Target: a bacterial PilT protein domain protein.

Target sequence: MKYLVDTHILLWSFIEPEQLSKNVKIILLDENNDIYYSPINLWEISIKYSLKKLDLKGLKPEEFFEELDNSYYLCKEINNPDIITNYHLPLHHKDPFDRFLVWEAIRNDFVLITVDGSINEYKNDGLRTVN

Starting minibinder: MSVSEAVRRALRELEAGEDEAEVLFHVIVRLPRDSELYRYFLARLRGEISLEELAELVREYERRARQ

Predicted structure:
Amino acid sequence: MKYLVDTHILLWSFIEPEQLSKNVKIILLDENNDIYYSPINLWEISIKYSLKKLDLKGLKPEEFFEELDNSYYLCKEINNPDIITNYHLPLHHKDPFDRFLVWEAIRNDFVLITVDGSINEYKNDGLRTVN
Amino acid sequence: MSVSEAVRRALRELEAGEDEAEVLFHVIVRLPRDSELYRYFLARLRGEISLEELAELVREYERRARQ
Repeated sequence: MKYLVDTHILLWSFIEPEQLSKNVKIILLDENNDIYYSPINLWEISIKYSLKKLDLKGLKPEEFFEELDNSYYLCKEINNPDIITNYHLPLHHKDPFDRFLVWEAIRNDFVLITVDGSINEYKNDGLRTVN
Repeated sequence: MSVSEAVRRALRELEAGEDEAEVLFHVIVRLPRDSELYRYFLARLRGEISLEELAELVREYERRARQ
């Protein structure tokens, strides 16, 4: 199964794994699952760090990325259609980072790992989620 | 923390009797899937090898890596 993580799940994998549900830990530890992150996760981390809205437990964003890059996570490459076609996604009350991840998941047949229940409206548009 | 440091910490914590599932999760997520270390820790998570066998495999791996 192909999974895409939201930024909270990604950060918690390395910094606060106790915040992950048992179900998410089982998914992350199953070698038959391909676990992806998006460059959009990295952009969100960088922006929120500069705004003082993100605690990396003493790491700078570059140090976090080094750990991620050495891990088993796969990078989902963003292509131009994933970007430019986002307008097809209905306008619910979601931030741009979430909209991007949701659309990537729908277009590329990922299950999105997320704690955010507010995106459940996108299940009518083909979004699949776990937590 | 480097991969080597994470692995040594995990072995110390396992030998000290800390929560095995949590310790194994912390180290496994940091390892490339094509590494021998990933396979050793995953085998321990599955109960396929003992903690003593895991420790021997890791020590042998580190010895080879320093050659």

All structures and effects described here came from computational prediction, and binding was never measured.

## Mutant 1

E22→M + P32→L + Y38→F ranked far worse than the starting design, which served as the first reference. Binder E22 had formed a salt bridge with target K25, binder Y38 had rested against target Y72, and binder P32 had grazed target N70, S71 and Y72. The mutant could not be placed reliably on the target, and no single replacement could be blamed.

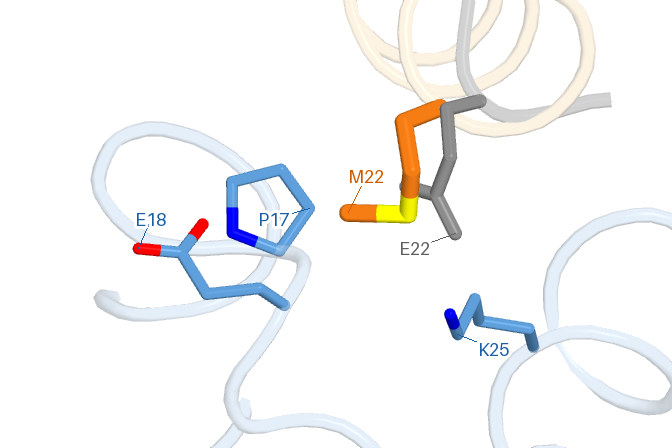
E22→M, with the old side chain in gray, the new one in orange, and target P17, E18 and K25 in blue. In every panel, a dashed line is a polar contact in that particular model; only those that persist from model to model count as bonds in the text.

## Mutant 2

R33→L underperformed badly in silico. From the loop between the binder's second and third helices, the arginine had hydrogen bonded to the backbone of target E31 and N33 while lying against target E31 and Y72. A leucine side chain cannot donate hydrogen bonds, which may explain why no dependable binding mode emerged.

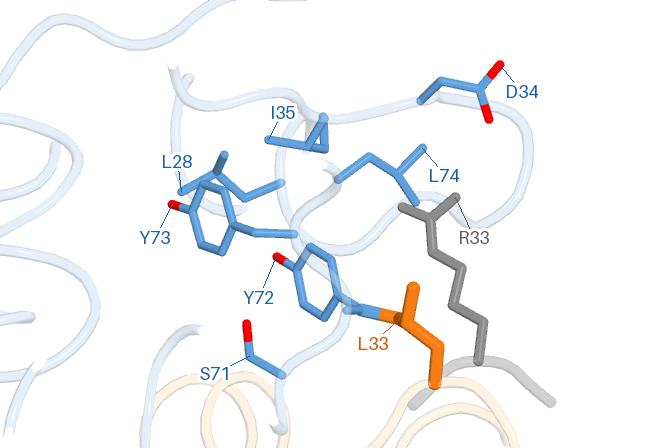
R33→L near target L28, D34, I35 and Y72.

## Mutant 3

With P32→K, the modelled interface improved greatly. Where the loop proline had only skimmed the surface, lysine hydrogen bonded to the backbone of target D69 and S71 and leaned on target N70. Binder V29 also gained contact with target S13. The long, amine-tipped side chain probably helped by reaching carbonyls that proline could not serve. This mutant became the reference.

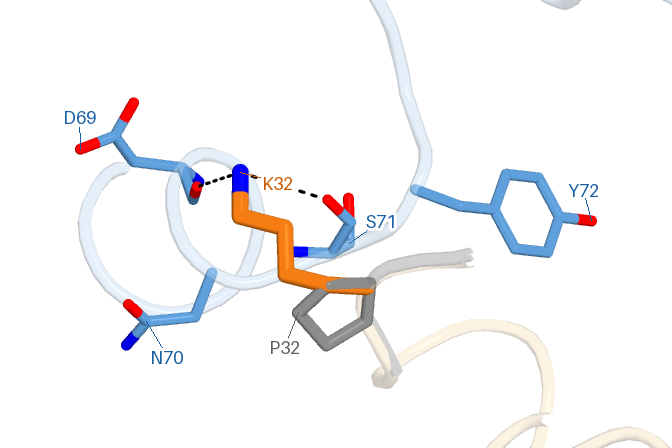
P32→K beside target D69, N70, S71 and Y72.

## Mutant 4

K32→T ranked far below the new reference. The hydrogen bonds to target D69 and S71 disappeared, leaving only glancing contact with target N70, S71 and Y72, much as with proline. Threonine is polar but was presumably too short to reach the same backbone groups.

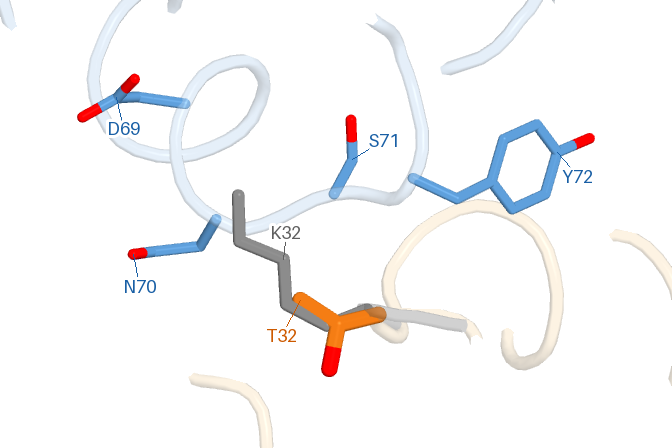
K32→T with the target stretch from D69 to Y72.

## Mutant 5

A6→V + V7→A + I28→L outperformed the reference in silico and was carried forward. Binder positions 6 and 7, in the first helix, had no persistent target contact before or after, and leucine at binder position 28 met target L29 as isoleucine had. The contacts of binder M1, E22 and L42 with target E67, K25 and E31, respectively, faded. These changes did not explain the gain, and no replacement was tested alone.

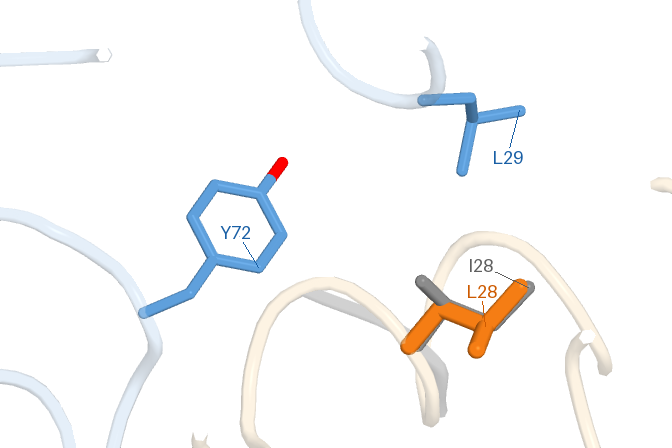
Binder I28→L next to target L29 and Y72.

## Mutant 6

The modelled interface deteriorated sharply with R33→I. Isoleucine still touched target Y72 but lost the hydrogen bonds to the backbone of target E31 and N33, and binder Y38 came away from target Y72. Together with the earlier leucine result, this suggested that hydrophobic contact could not substitute for the arginine's polar tip.

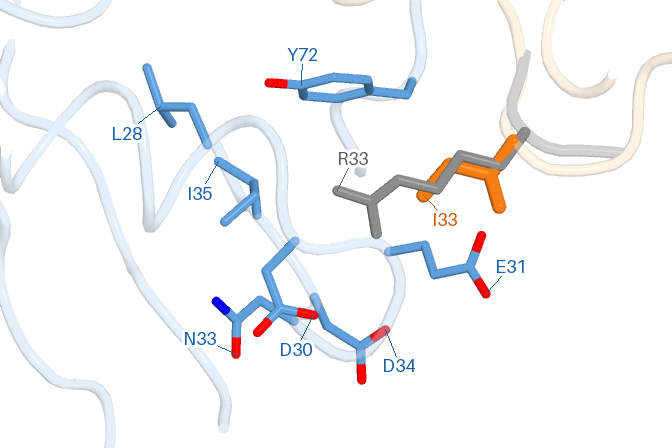
Binder R33→I among target L28, E31, N33 and Y72.

## Mutant 7

H26→L left the ranking essentially unchanged, so the reference was retained. The histidine, in the binder's second helix, had only brushed target F14. Leucine settled against target F14 and P17, and binder V29 also reached target F14, but the added hydrophobic contact brought no net predicted benefit.

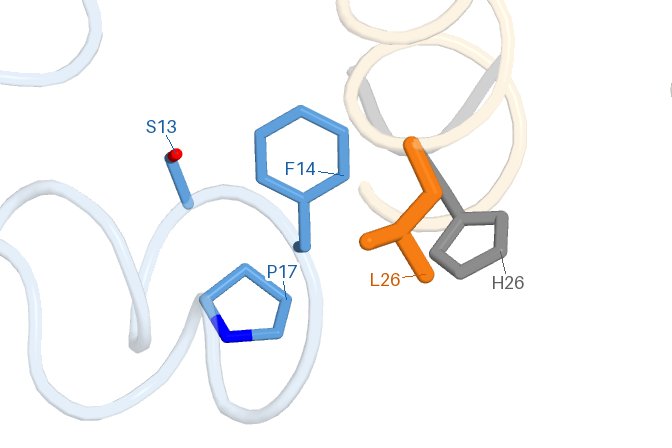
H26→L facing target S13, F14 and P17.

## Mutant 8

K32→L + L42→V + L45→V ranked far worse, and its position on the target was uncertain. Binder L42 and L45, in the third helix, had made only marginal contact with target E31 and L29, respectively. Removing the lysine that bonded to target D69 and S71 was a plausible cause, though the two valines may have contributed.

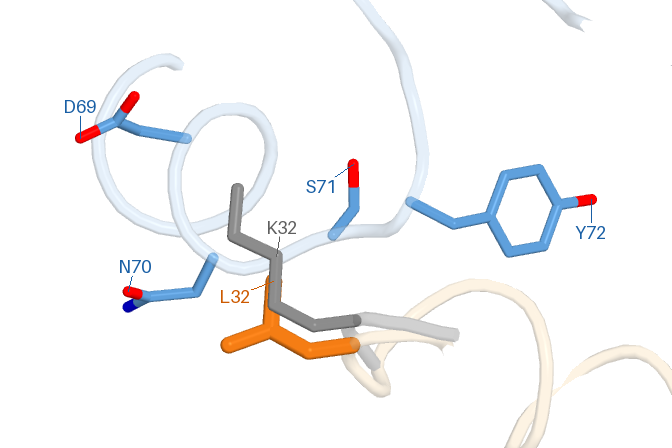
K32→L alongside target D69, N70, S71 and Y72.

## Mutant 9

In silico, R30→D underperformed by a wide margin. The binder's arginine had formed a salt bridge with target E67, lain against target F14 and hydrogen bonded to that residue's backbone. Aspartate is much shorter and carries the same charge as target E67, so lost reach and repulsion probably explained the lack of a credible modelled complex.

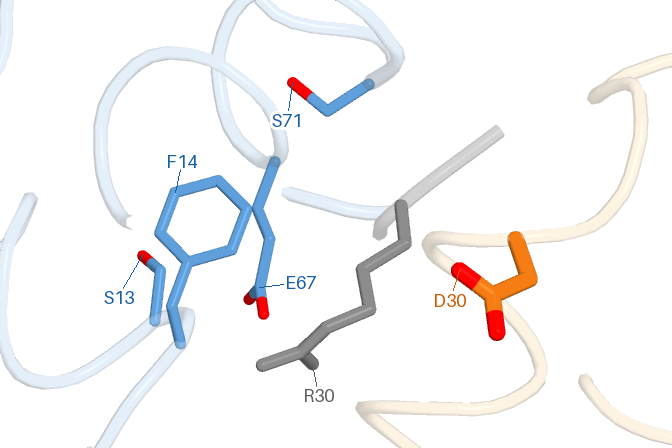
R30→D with target S13, F14, E67 and S71.

## Mutant 10

Y38→F + L42→M + L45→G made the modelled interface deteriorate severely. Phenylalanine kept the contact with target Y72, and methionine grazed target E31 as leucine had, while glycine gave up a light touch on target L29. Binder R46 lost its salt bridge to target E31, although binder E22 regained one to target K25. Glycine may have loosened the third helix, but its effect was not isolated.

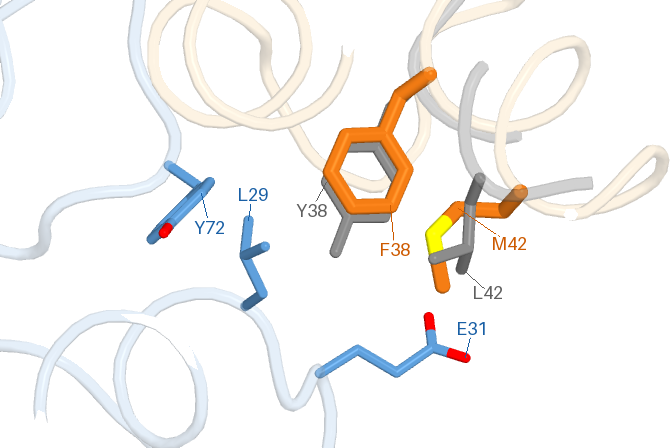
Y38→F and L42→M near target L29, E31 and Y72.

## Mutant 11

E5→A + K32→P + R33→P ranked much worse and yielded no trustworthy placement. Binder E5 had made no lasting target contact, whereas the two loop residues had bonded to the backbone of target D69, S71, E31 and N33. Consecutive prolines offer no hydrogen bond donors and restrict a loop's shape, and either effect could have mattered.

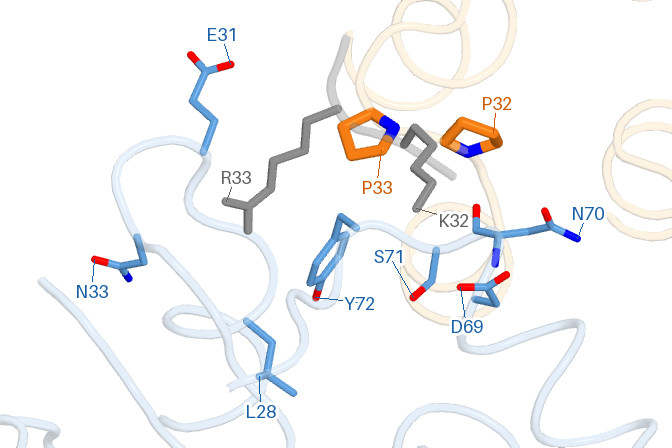
K32→P and R33→P with target E31, N33, D69, S71 and Y72.

## Mutant 12

V29→A strongly underperformed the reference in silico. The binder's valine had nestled against target S13 and Y72, which alanine hardly reached. Neighbouring contacts shifted too: binder R33 traded its hydrogen bond to target E31 for one to target L28, binder Y38 left target Y72 and bonded to the backbone of target L29, and binder K32 no longer lay against target S71. The valine's bulk seemed to help seat the surrounding interface.

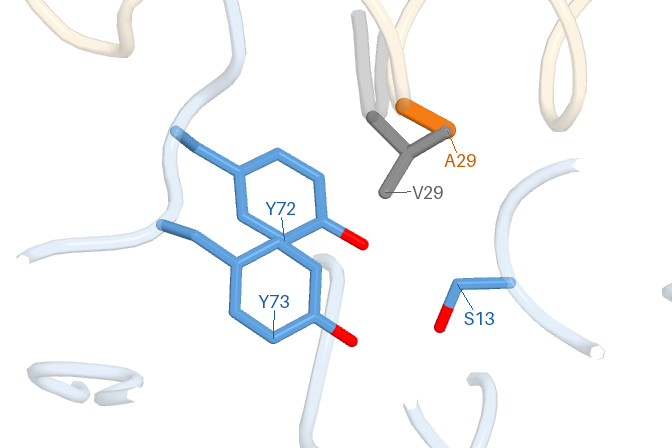
V29→A beside target S13, Y72 and Y73.

## Mutant 13

For V29→W + K32→V + R39→H, the ranking was far worse and the binding mode unresolved. Tryptophan may have been too large for the space by target S13 and Y72, and valine lacked the lysine's amine for bonding to target D69 and S71. Binder R39 had not engaged the target consistently. The individual effects could not be separated.

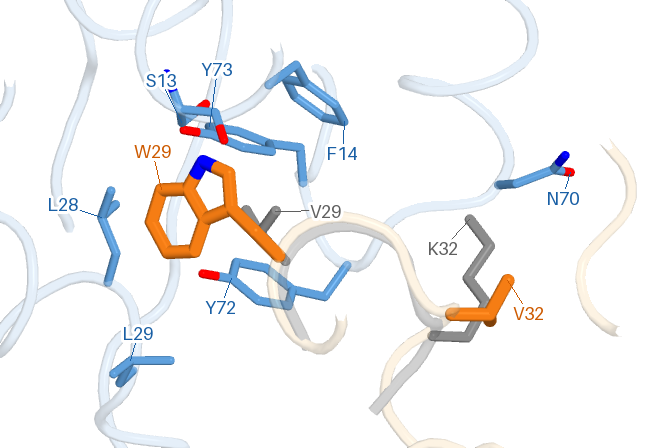
V29→W and K32→V, overlaid on the reference pose, with target S13, F14, N70 and Y72.

## Mutant 14

F25→L ranked worse. The binder's phenylalanine had spread across target S13, P17, L20, K25, L28 and L29, while leucine covered only K25, L28 and L29. Gains elsewhere, including a backbone hydrogen bond between binder V29 and target Y72, did not compensate. This broad, largely hydrophobic patch appeared to suit the larger aromatic ring.

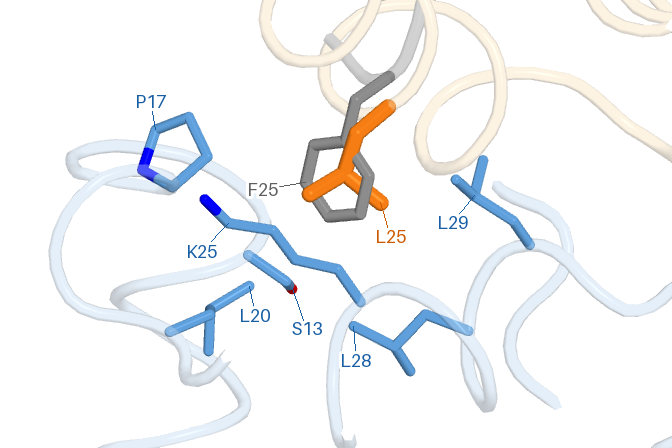
F25→L against target S13, P17, L20, K25, L28 and L29.

## Mutant 15

With H26→A + L42→M + L45→K, the modelled interface improved, and all three replacements entered the reference. Methionine made fuller contact with target E31 than leucine had, alanine dropped a faint contact with target F14, and lysine stayed at the fringe of target L29. The methionine may have helped, but it was never tested alone and had also been present in the much poorer mutant 10.

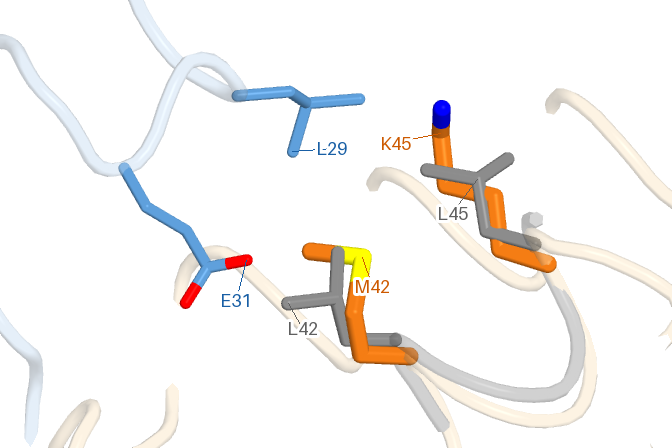
L42→M and L45→K next to target L29 and E31.

## Mutant 16

F25→N + L28→F + R46→M underperformed heavily in silico, and the binder docked differently. Binder positions 25 and 28 lost their hold on the target. Binder position 46, formerly salt bridged to target E31, now placed its methionine on target S13, P17, L20, K25, L28 and L29. That patch apparently took another nonpolar partner once the phenylalanine was gone.

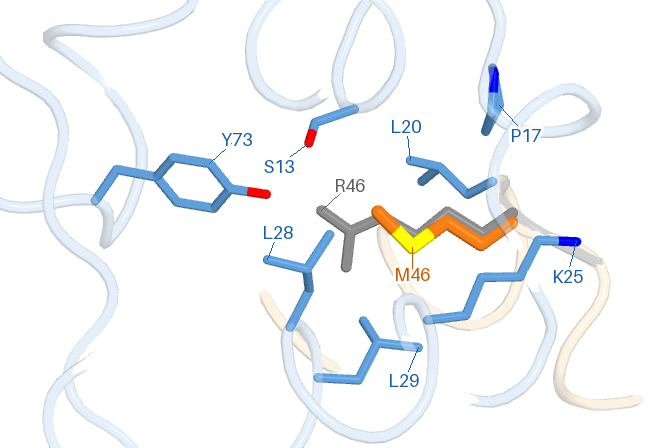
R46→M, with the reference binder superimposed on the new pose, near target P17, L20, K25, L28 and L29.

## Mutant 17

V29→P + R33→E + M42→W ranked far worse, with no convincing arrangement on the target. Proline may have distorted the second helix where valine had met target Y72. Glutamate could not donate the arginine's hydrogen bonds and risked repelling target E31, where tryptophan also added bulk in place of methionine. Any of these could have contributed.

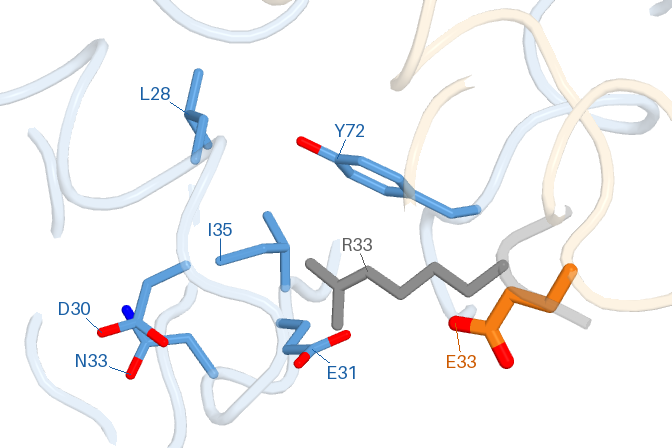
Binder R33→E among target D30, E31, N33 and Y72.

## Mutant 18

Under L31→F, the modelled interface deteriorated. This binder loop position kept its backbone hydrogen bond with target Y72, and binder M1 regained a hydrogen bond to target E67, so the contacts offered no explanation for the decline.

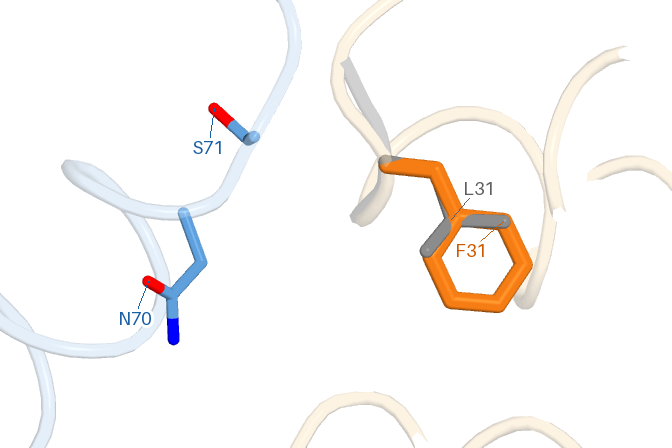
L31→F close to target N70 and S71.

## Final design

The best design overall was mutant 15, which ranked far better than the start and had a confidently predicted interface. It carried A6→V + V7→A + H26→A + I28→L + P32→K + L42→M + L45→K.

Final sequence: MSVSEVARRALRELEAGEDEAEVLFAVLVRLKRDSELYRYFMARKRGEISLEELAELVREYERRARQ

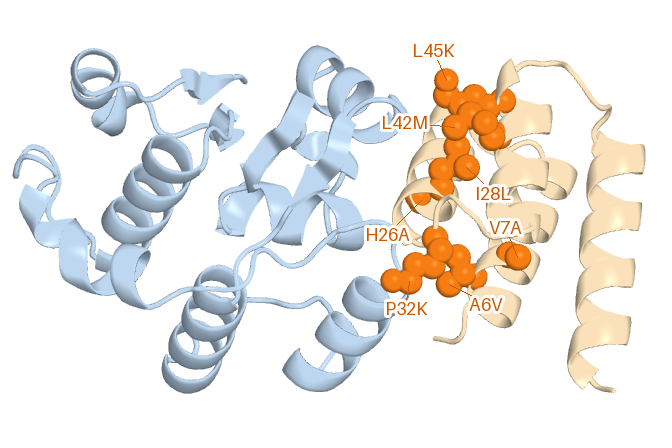
The final complex, with the target in pale blue, the binder in pale orange and the replaced side chains as orange spheres.

## What the target favored

The predictions favored long, positively charged hydrogen bond donors in and just before the binder's loop. Binder R30 engaged target F14 and E67, binder K32 reached the backbone of target D69 and S71, and binder R33 reached that of target E31 and N33. P32→K was the only replacement shown to help by itself. Within this stretch, binder L31 paired with the backbone of target Y72 and was preferred to phenylalanine.

Along the second helix, the predictions favored well-sized hydrophobic side chains: aromatic F25 for the patch around target P17, L20, L28 and L29, aliphatic binder L28 against target L29, and binder V29 beside target Y72. In the third helix, binder Y38, M42 and R46 gathered around target E31, though their separate contributions were not established.

The replacements to avoid, by these predictions, were shorter or nonpolar side chains at binder positions 32 and 33, an acidic residue at 30, and smaller side chains at 25 or 29. Proline at the interface and glycine in the third helix appeared only in poorly ranked combinations among the new replacements, and so warranted caution.